# Tuning a minibinder against the Pcf11 CID domain

The target is the CID domain of human pre-mRNA cleavage complex 2 protein Pcf11.

Target sequence: AREDACRDYQSSLEDLTFNSKPHINMLTILAEENLPFAKEIVSLIEAQTAKAPSSEKLPVMYLMDSIVKNVGREYLTAFTKNLVATFICVFEKVDENTRKSLFKLRSTWDEIFPLKKLYALDVRVNSLD

Starting binder sequence: MSPRERKMQALRNNLPNINAYAAESRRLLAEGGLSGVNRAKIERYLAQLMGMKRRAHRMLAALARQ

Predicted structure:
Amino acid sequence: AREDACRDYQSSLEDLTFNSKPHINMLTILAEENLPFAKEIVSLIEAQTAKAPSSEKLPVMYLMDSIVKNVGREYLTAFTKNLVATFICVFEKVDENTRKSLFKLRSTWDEIFPLKKLYALDVRVNSLD
Amino acid sequence: MSPRERKMQALRNNLPNINAYAAESRRLLAEGGLSGVNRAKIERYLAQLMGMKRRAHRMLAALARQ
């Protein structure tokens, strides 16, 4: 059951190659359905940000955003753990226009992620930008 | 609202999004003027939207039986 759910999620996640609202919404609904496997689902999403081509990384970041805002709960805790590393990994590998989109995304997180984590993220981003 | 009802609501709310993107995809394919590469990308996306629609309907049917 767990392995099948994760395999199914991963397959659909790999097809998310641009900012498709219906696809992101569907993956968010499936994330809530698989709440007991939140740690595994988060791991899949984090791995996708790393392995996706640079042009396909931003949609995966939008998916993370959708899940934390619309589902939250165990997903918020799980995504917070590696938030800085995940964001920086993407930020380093994308073009300037995508970095602008990432800054806009970050600007919506003040009431979502812990402020200590966001401060650490901002320091790291400023050292790279 | 119960978790079941929220999930059903989310699925129902996403159907108009799926339909709108599918309609736009069909319009672009019908108008012509696309490169072969761009046509193939739109056709692939349309197929993905139709799969999402079928899945949403199956999930709604399953939730309705609970």

Every structure and outcome described here comes from computational prediction, not from measurement.

## 1. R6K/L11M/N17F/Y45Q

R6K/L11M/N17F/Y45Q leaves predicted affinity about level with the starting design, which remains the template on which variants are built.

On the binder's first helix, K6 keeps arginine's salt bridge to target E32. F17 lies against target K21 and P22, where asparagine reached only K21, while M11 holds target I29 but gives up leucine's contact with M26. On the second helix, Q45 still meets target F18 but loses tyrosine's packing and hydrogen bond with S20. Gains and losses may cancel.

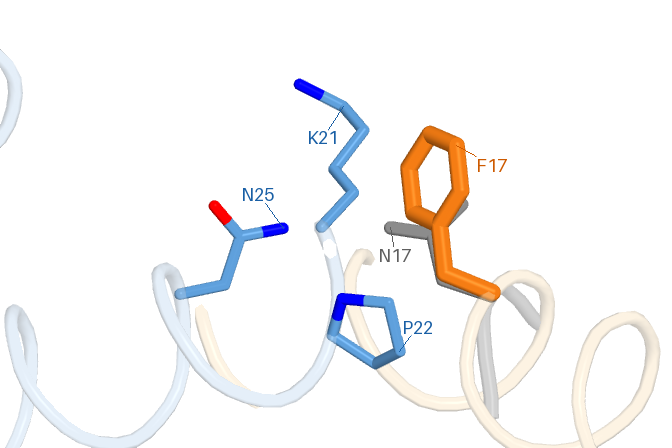
N17F beside target K21, P22 and N25, with the old side chain in gray, the new one in orange and target residues in blue. Throughout, dashed lines are the polar contacts of just the one model drawn; some don't hold up in repeat predictions, and the text doesn't count them.

## 2. M52K/M59R

Predicted affinity falls sharply with M52K/M59R. In the template, these second-helix methionines rest against target H23 and L30, respectively. The variant cannot be placed reliably on the target, so its contacts are unknown. Putting charges at two greasy contact points is a plausible cause, though either mutation could be responsible.

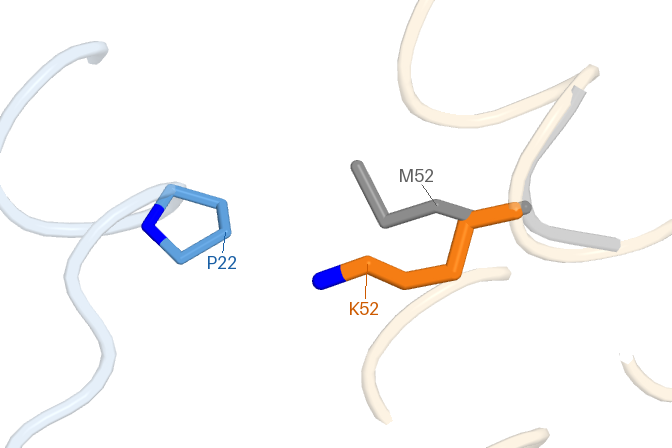
M52K near target P22, with the old binder overlaid on the new pose.

## 3. N17D/R44K

N17D/R44K makes little difference in silico, and the template stays. Binder D17 turns a packing contact with target K21 into a salt bridge. Meanwhile, binder K44 lets go of the bridge that arginine made to target D15, and binder R6 loses its bridge to target E32 and sits near the like-charged target R73. The new charge pair may simply offset those losses.

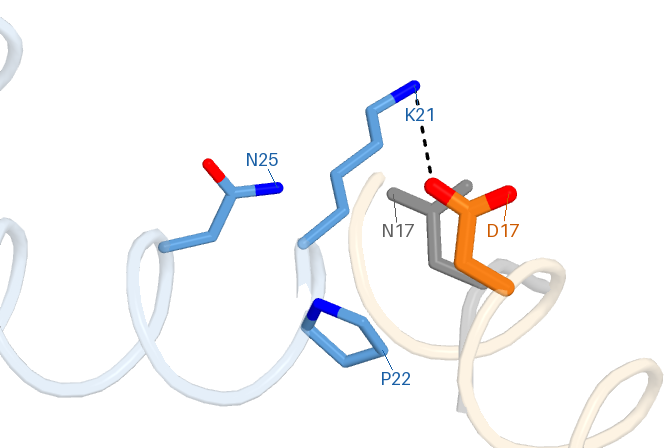
N17D alongside target K21, P22 and N25.

## 4. N14M/I18F/Y45M/M52Q

N14M/I18F/Y45M/M52Q underperforms the template in silico by a wide margin, and no dependable binding pose emerges.

In the template, binder N14 hydrogen-bonds to target N25 and the backbone of P22, and binder Y45 hydrogen-bonds to target S20 while leaning on F18. Methionine cannot reproduce those bonds. The variant also enlarges binder I18, which grazes target P22, and puts a polar group where binder M52 meets target H23. Losing the hydrogen bonds may matter, but the four effects cannot be separated.

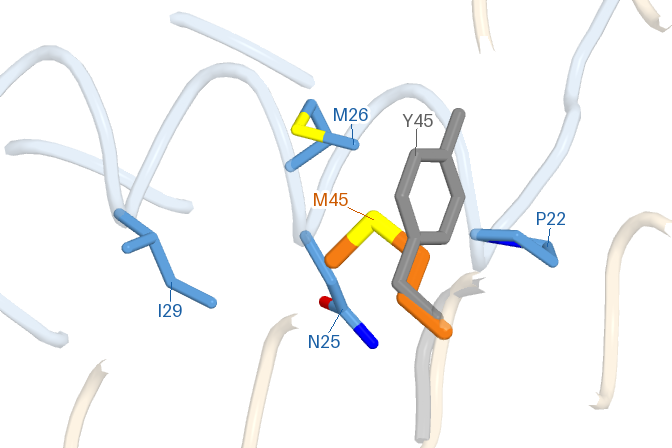
Y45M with target P22, N25, M26 and I29, the old binder superimposed on the new pose.

## 5. M59L

M59L is expected to hurt binding and is not kept. Methionine at this second-helix position sits against target L30, whereas leucine only skims M26, L30 and E33. Binder R55 also loses its salt bridge to target D8, although binder K7 gains one to target E33.

Both side chains are hydrophobic, so shape is the likely issue: leucine is shorter and branched, and seems to lack methionine's reach.

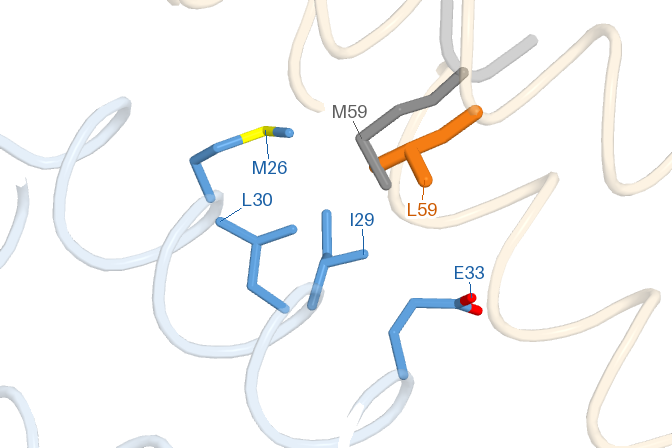
M59L among target M26, I29, L30 and E33.

## 6. R55I

With R55I, predicted affinity holds steady, and the template is unchanged. The second-helix arginine pairs with target D8 and touches L30; isoleucine trades both for contact with target M26. Elsewhere, binder K7 gains a salt bridge to target E33. The D8 bridge appears dispensable, at least when other contacts form in its place.

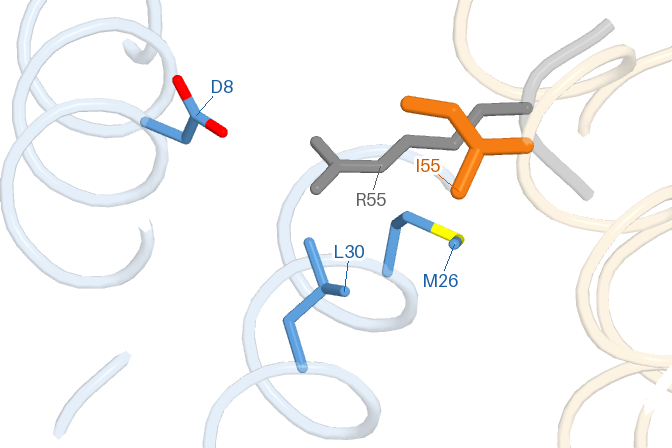
R55I with target D8, M26 and L30.

## 7. R6H/N17Q

R6H/N17Q is expected neither to help nor to hurt, so it is not carried forward. Binder H6 replaces the salt bridge to target E32 with a hydrogen bond and packing against the same residue. Binder Q17 only brushes target K21 and P22, where asparagine rested on K21. This suggests that E32 can accept a polar partner without a full positive charge.

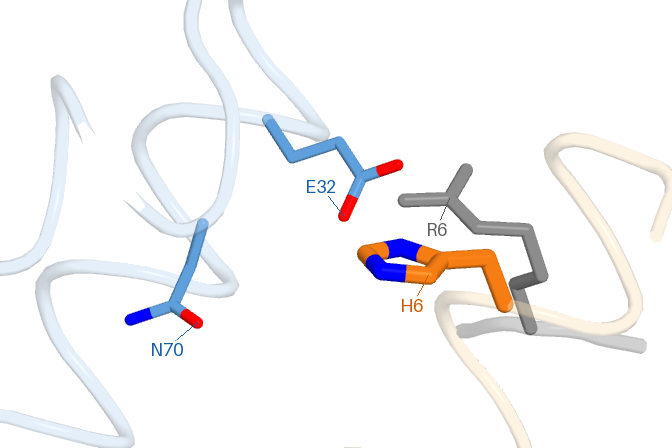
R6H next to target E32 and N70.

## 8. N17Q/Y21I

N17Q/Y21I brings a steep fall in predicted affinity. The template's N17 touches target K21, and its Y21, a turn further along the first helix, covers target K21 and P22. The variant's pose is too uncertain to interpret.

Because N17Q is tolerated in variant 7, suspicion falls on Y21I or the combination. Isoleucine branches close to the backbone and may fit this spot poorly.

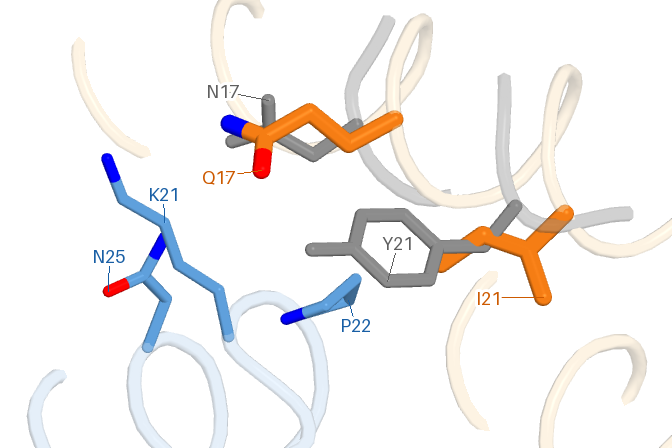
N17Q and Y21I with target K21, P22 and N25.

## 9. Y21K/Y45W/L49M/M59Y

Y21K/Y45W/L49M/M59Y is expected to hurt badly, and it yields no trustworthy complex. All four binder positions touch the target in the template: Y21 at K21 and P22, Y45 at F18 and S20, L49 at P22, and M59 at L30. The new lysine could repel target K21, and the bulkier side chains at binder positions 45 and 59 could crowd the interface, but neither idea is tested alone.

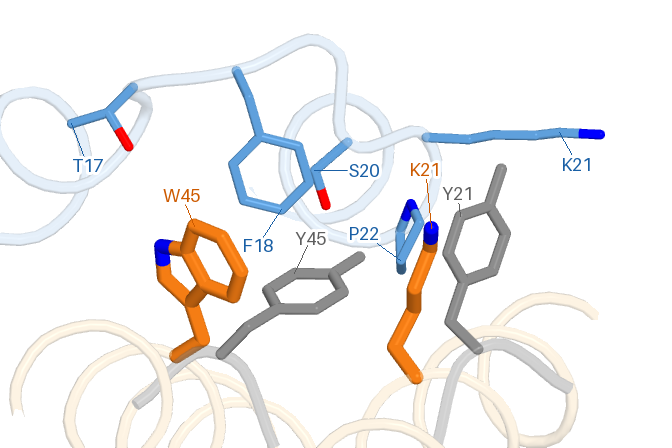
Y45W and Y21K with target T17, F18, S20, K21 and P22.

## 10. K7M/N17Y

K7M/N17Y outperforms the template in silico and takes its place. On the first helix, K7 touched only target E33, while M7 spreads across I29, E32 and E33. Binder Y17 extends asparagine's contact with target K21 to include P22.

Broader nonpolar contact is a reasonable explanation, since even glutamate and lysine have carbon stretches to pack against. Neither mutation earns the credit alone, and F17 reaches the same two target residues in variant 1 without a net gain.

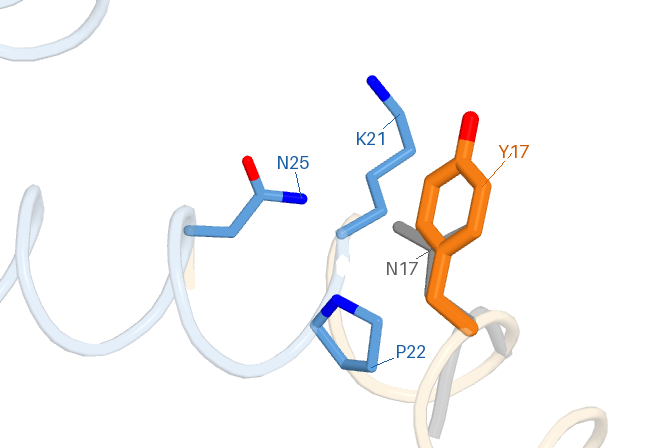
N17Y beside target K21, P22 and N25.

## 11. Y21D/R39A/R44K/M52F

Predicted affinity rises with Y21D/R39A/R44K/M52F, and all four mutations join the template.

Binder F52 meets target H23 and M26, as methionine did. Binder D21 retains contact with target P22, K44 preserves the salt bridge to target D15, and position 39 has no lasting contact before or after. Around them, binder I18 settles onto target P22, while binder R55 gains target M26 and loses its D8 bridge.

The mutated residues keep the same partners, so the contacts do not clearly explain the gain. A rigid ring may fill the space at 52 better, or aspartate may suit the positive charge of nearby target K21. Evidently binder position 21 need not be aromatic in this setting.

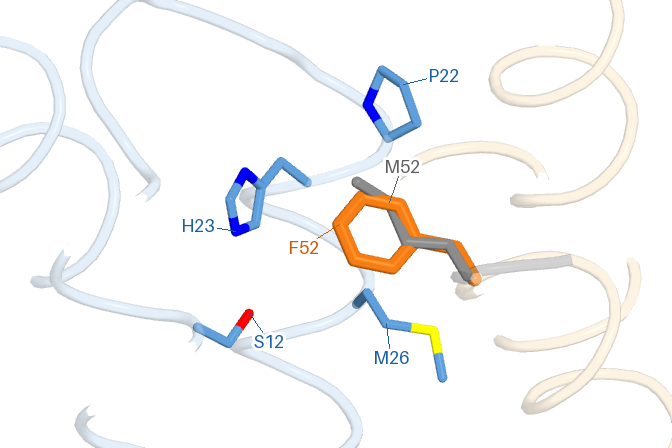
M52F with target S12, P22, H23 and M26.

## 12. R65A

R65A performs on a par with the template in silico and is left out. Position 65 lies at the end of the binder's second helix, where neither arginine nor alanine makes a persistent target contact. A few contacts shift elsewhere, including a new hydrogen bond from binder Q48 to target D15, with no net predicted effect.

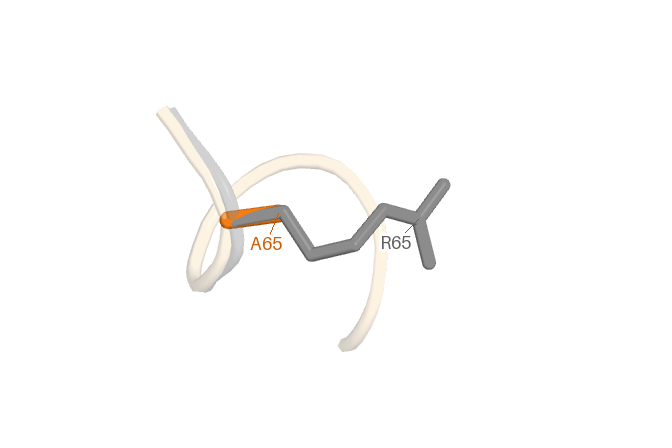
R65A, with no target residue close enough to be drawn.

## 13. Q9R/Y17D

Predicted affinity hardly moves with Q9R/Y17D, so the template stands. Binder position 9 has no stable target partner either way. Binder D17 keeps tyrosine's contacts with target K21 and P22 and adds a salt bridge to K21, while binder I18 slips off target P22 and binder R55 off target M26. As in variant 3, this extra charge pair comes with no overall advantage.

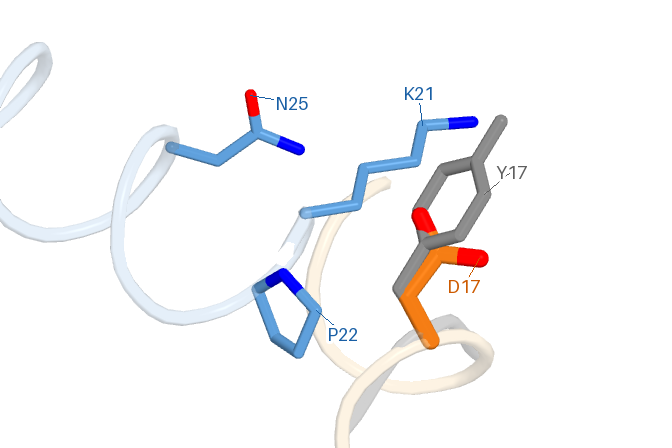
Y17D near target K21, P22 and N25.

## 14. Q48I

Q48I is expected to help slightly, and the variant becomes the template. Glutamine at this second-helix position makes only glancing contact with target D15 and H23. Isoleucine sits against D15, and binder L11 picks up contact with target M26. The small gain may reflect snugger packing beside the salt bridge between binder K44 and target D15.

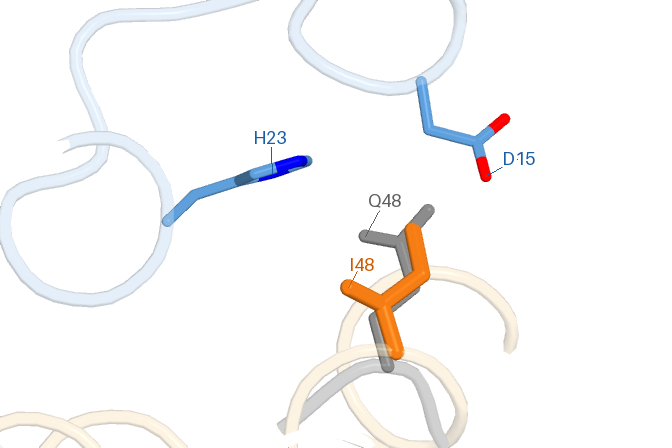
Q48I alongside target D15 and H23.

## 15. L11M/I18W

L11M/I18W underperforms severely in silico, leaving no credible pose to examine. In the template's first helix, L11 lies against target M26 and I29, and I18 against target P22.

L11M appears in the neutral variant 1, which makes tryptophan the likelier culprit. Its large ring may not fit beside P22. That would agree with variant 4, which carries I18F, though neither variant isolates position 18.

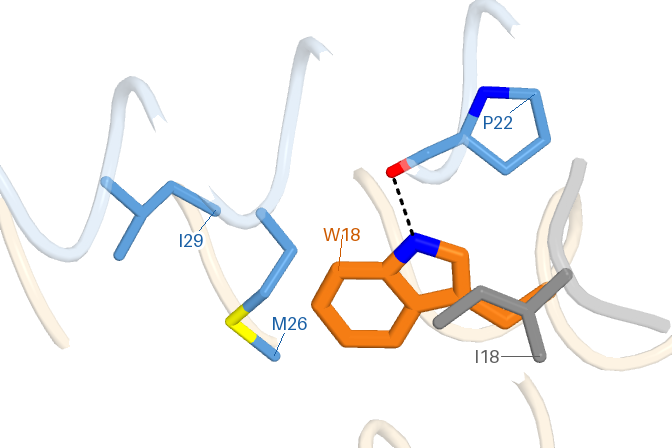
I18W with target P22, M26 and I29.

## 16. R6S/D21Y/I48N/R55I

With R6S/D21Y/I48N/R55I, predicted affinity falls far below the template's, and the binder's placement becomes uncertain. Serine cannot replace binder R6's salt bridge to target E32, and asparagine may undo binder I48's packing on target D15. The other two mutations alter the binder's contacts with target P22 (from D21) and target M26 and L30 (from R55).

Both Y21 and I55 are tolerated in earlier designs. That points toward R6S, I48N or an interaction among the four, without settling which.

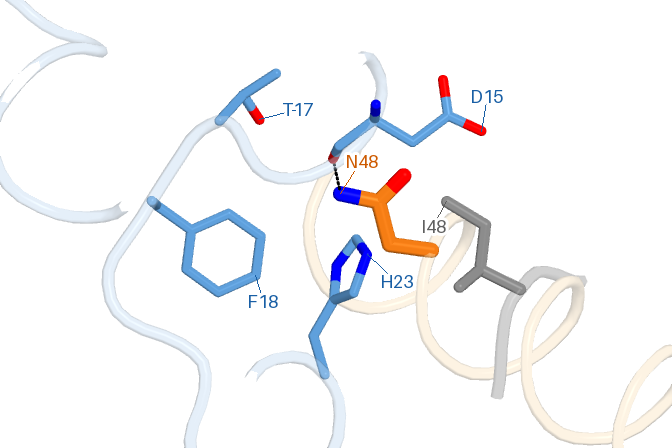
I48N with target D15, T17, F18 and H23, the old binder overlaid on the new pose.

## The best design and what the target favors

Variant 14 ranks highest, with predicted affinity far above that of the starting design. It carries K7M/N17Y/Y21D/R39A/R44K/Q48I/M52F.

Final binder sequence: MSPRERMMQALRNNLPYINADAAESRRLLAEGGLSGVNAAKIEKYLAILMGFKRRAHRMLAALARQ

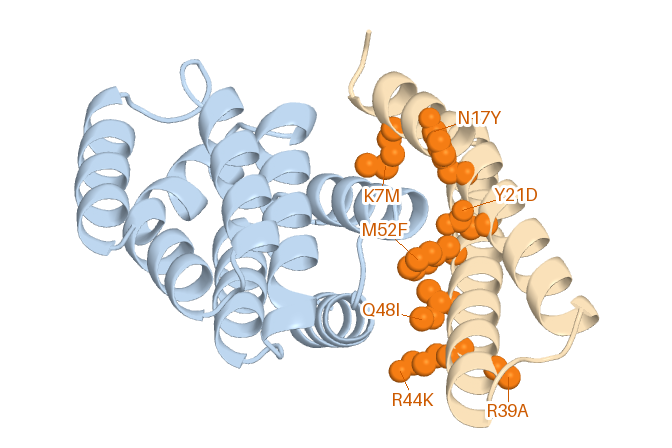
The final complex, with the target in pale blue, the binder in pale orange and side chains that differ from the start as orange spheres.

The predictions favor a closely fitted, largely nonpolar face across both binder helices. Target P22 is the hub, surrounded by binder N14, Y17, I18, D21 and L49. Further along the target helix, binder A10 and L11 cover I29, binder L11 and F52 meet M26, and F52 also touches H23. Methionine is preferred to leucine at binder position 59, opposite target L30, and isoleucine slightly to glutamine at 48. Binder M7, Y17, D21 and F52 are favored as parts of combinations.

Polar contacts complete the modelled interface: the amide of binder N14 bonds to target N25 and the P22 backbone, and binder Y45 bonds to target S20 while covering F18. Positive side chains at binder positions 6 and 44 pair with target E32 and D15. There is some latitude here, as neutral variants include lysine or histidine at 6, glutamine at 45, isoleucine at 55 and several residues at 17.

The predictions disfavor combinations that put charges at binder positions 52 and 59, aromatic rings at 18, or isoleucine or lysine at 21. The same goes for stripping the hydrogen bonds from both 14 and 45, or pairing serine at 6 with asparagine at 48. Each of these warnings comes from a variant with several mutations, so it marks a risk more than a rule about one residue.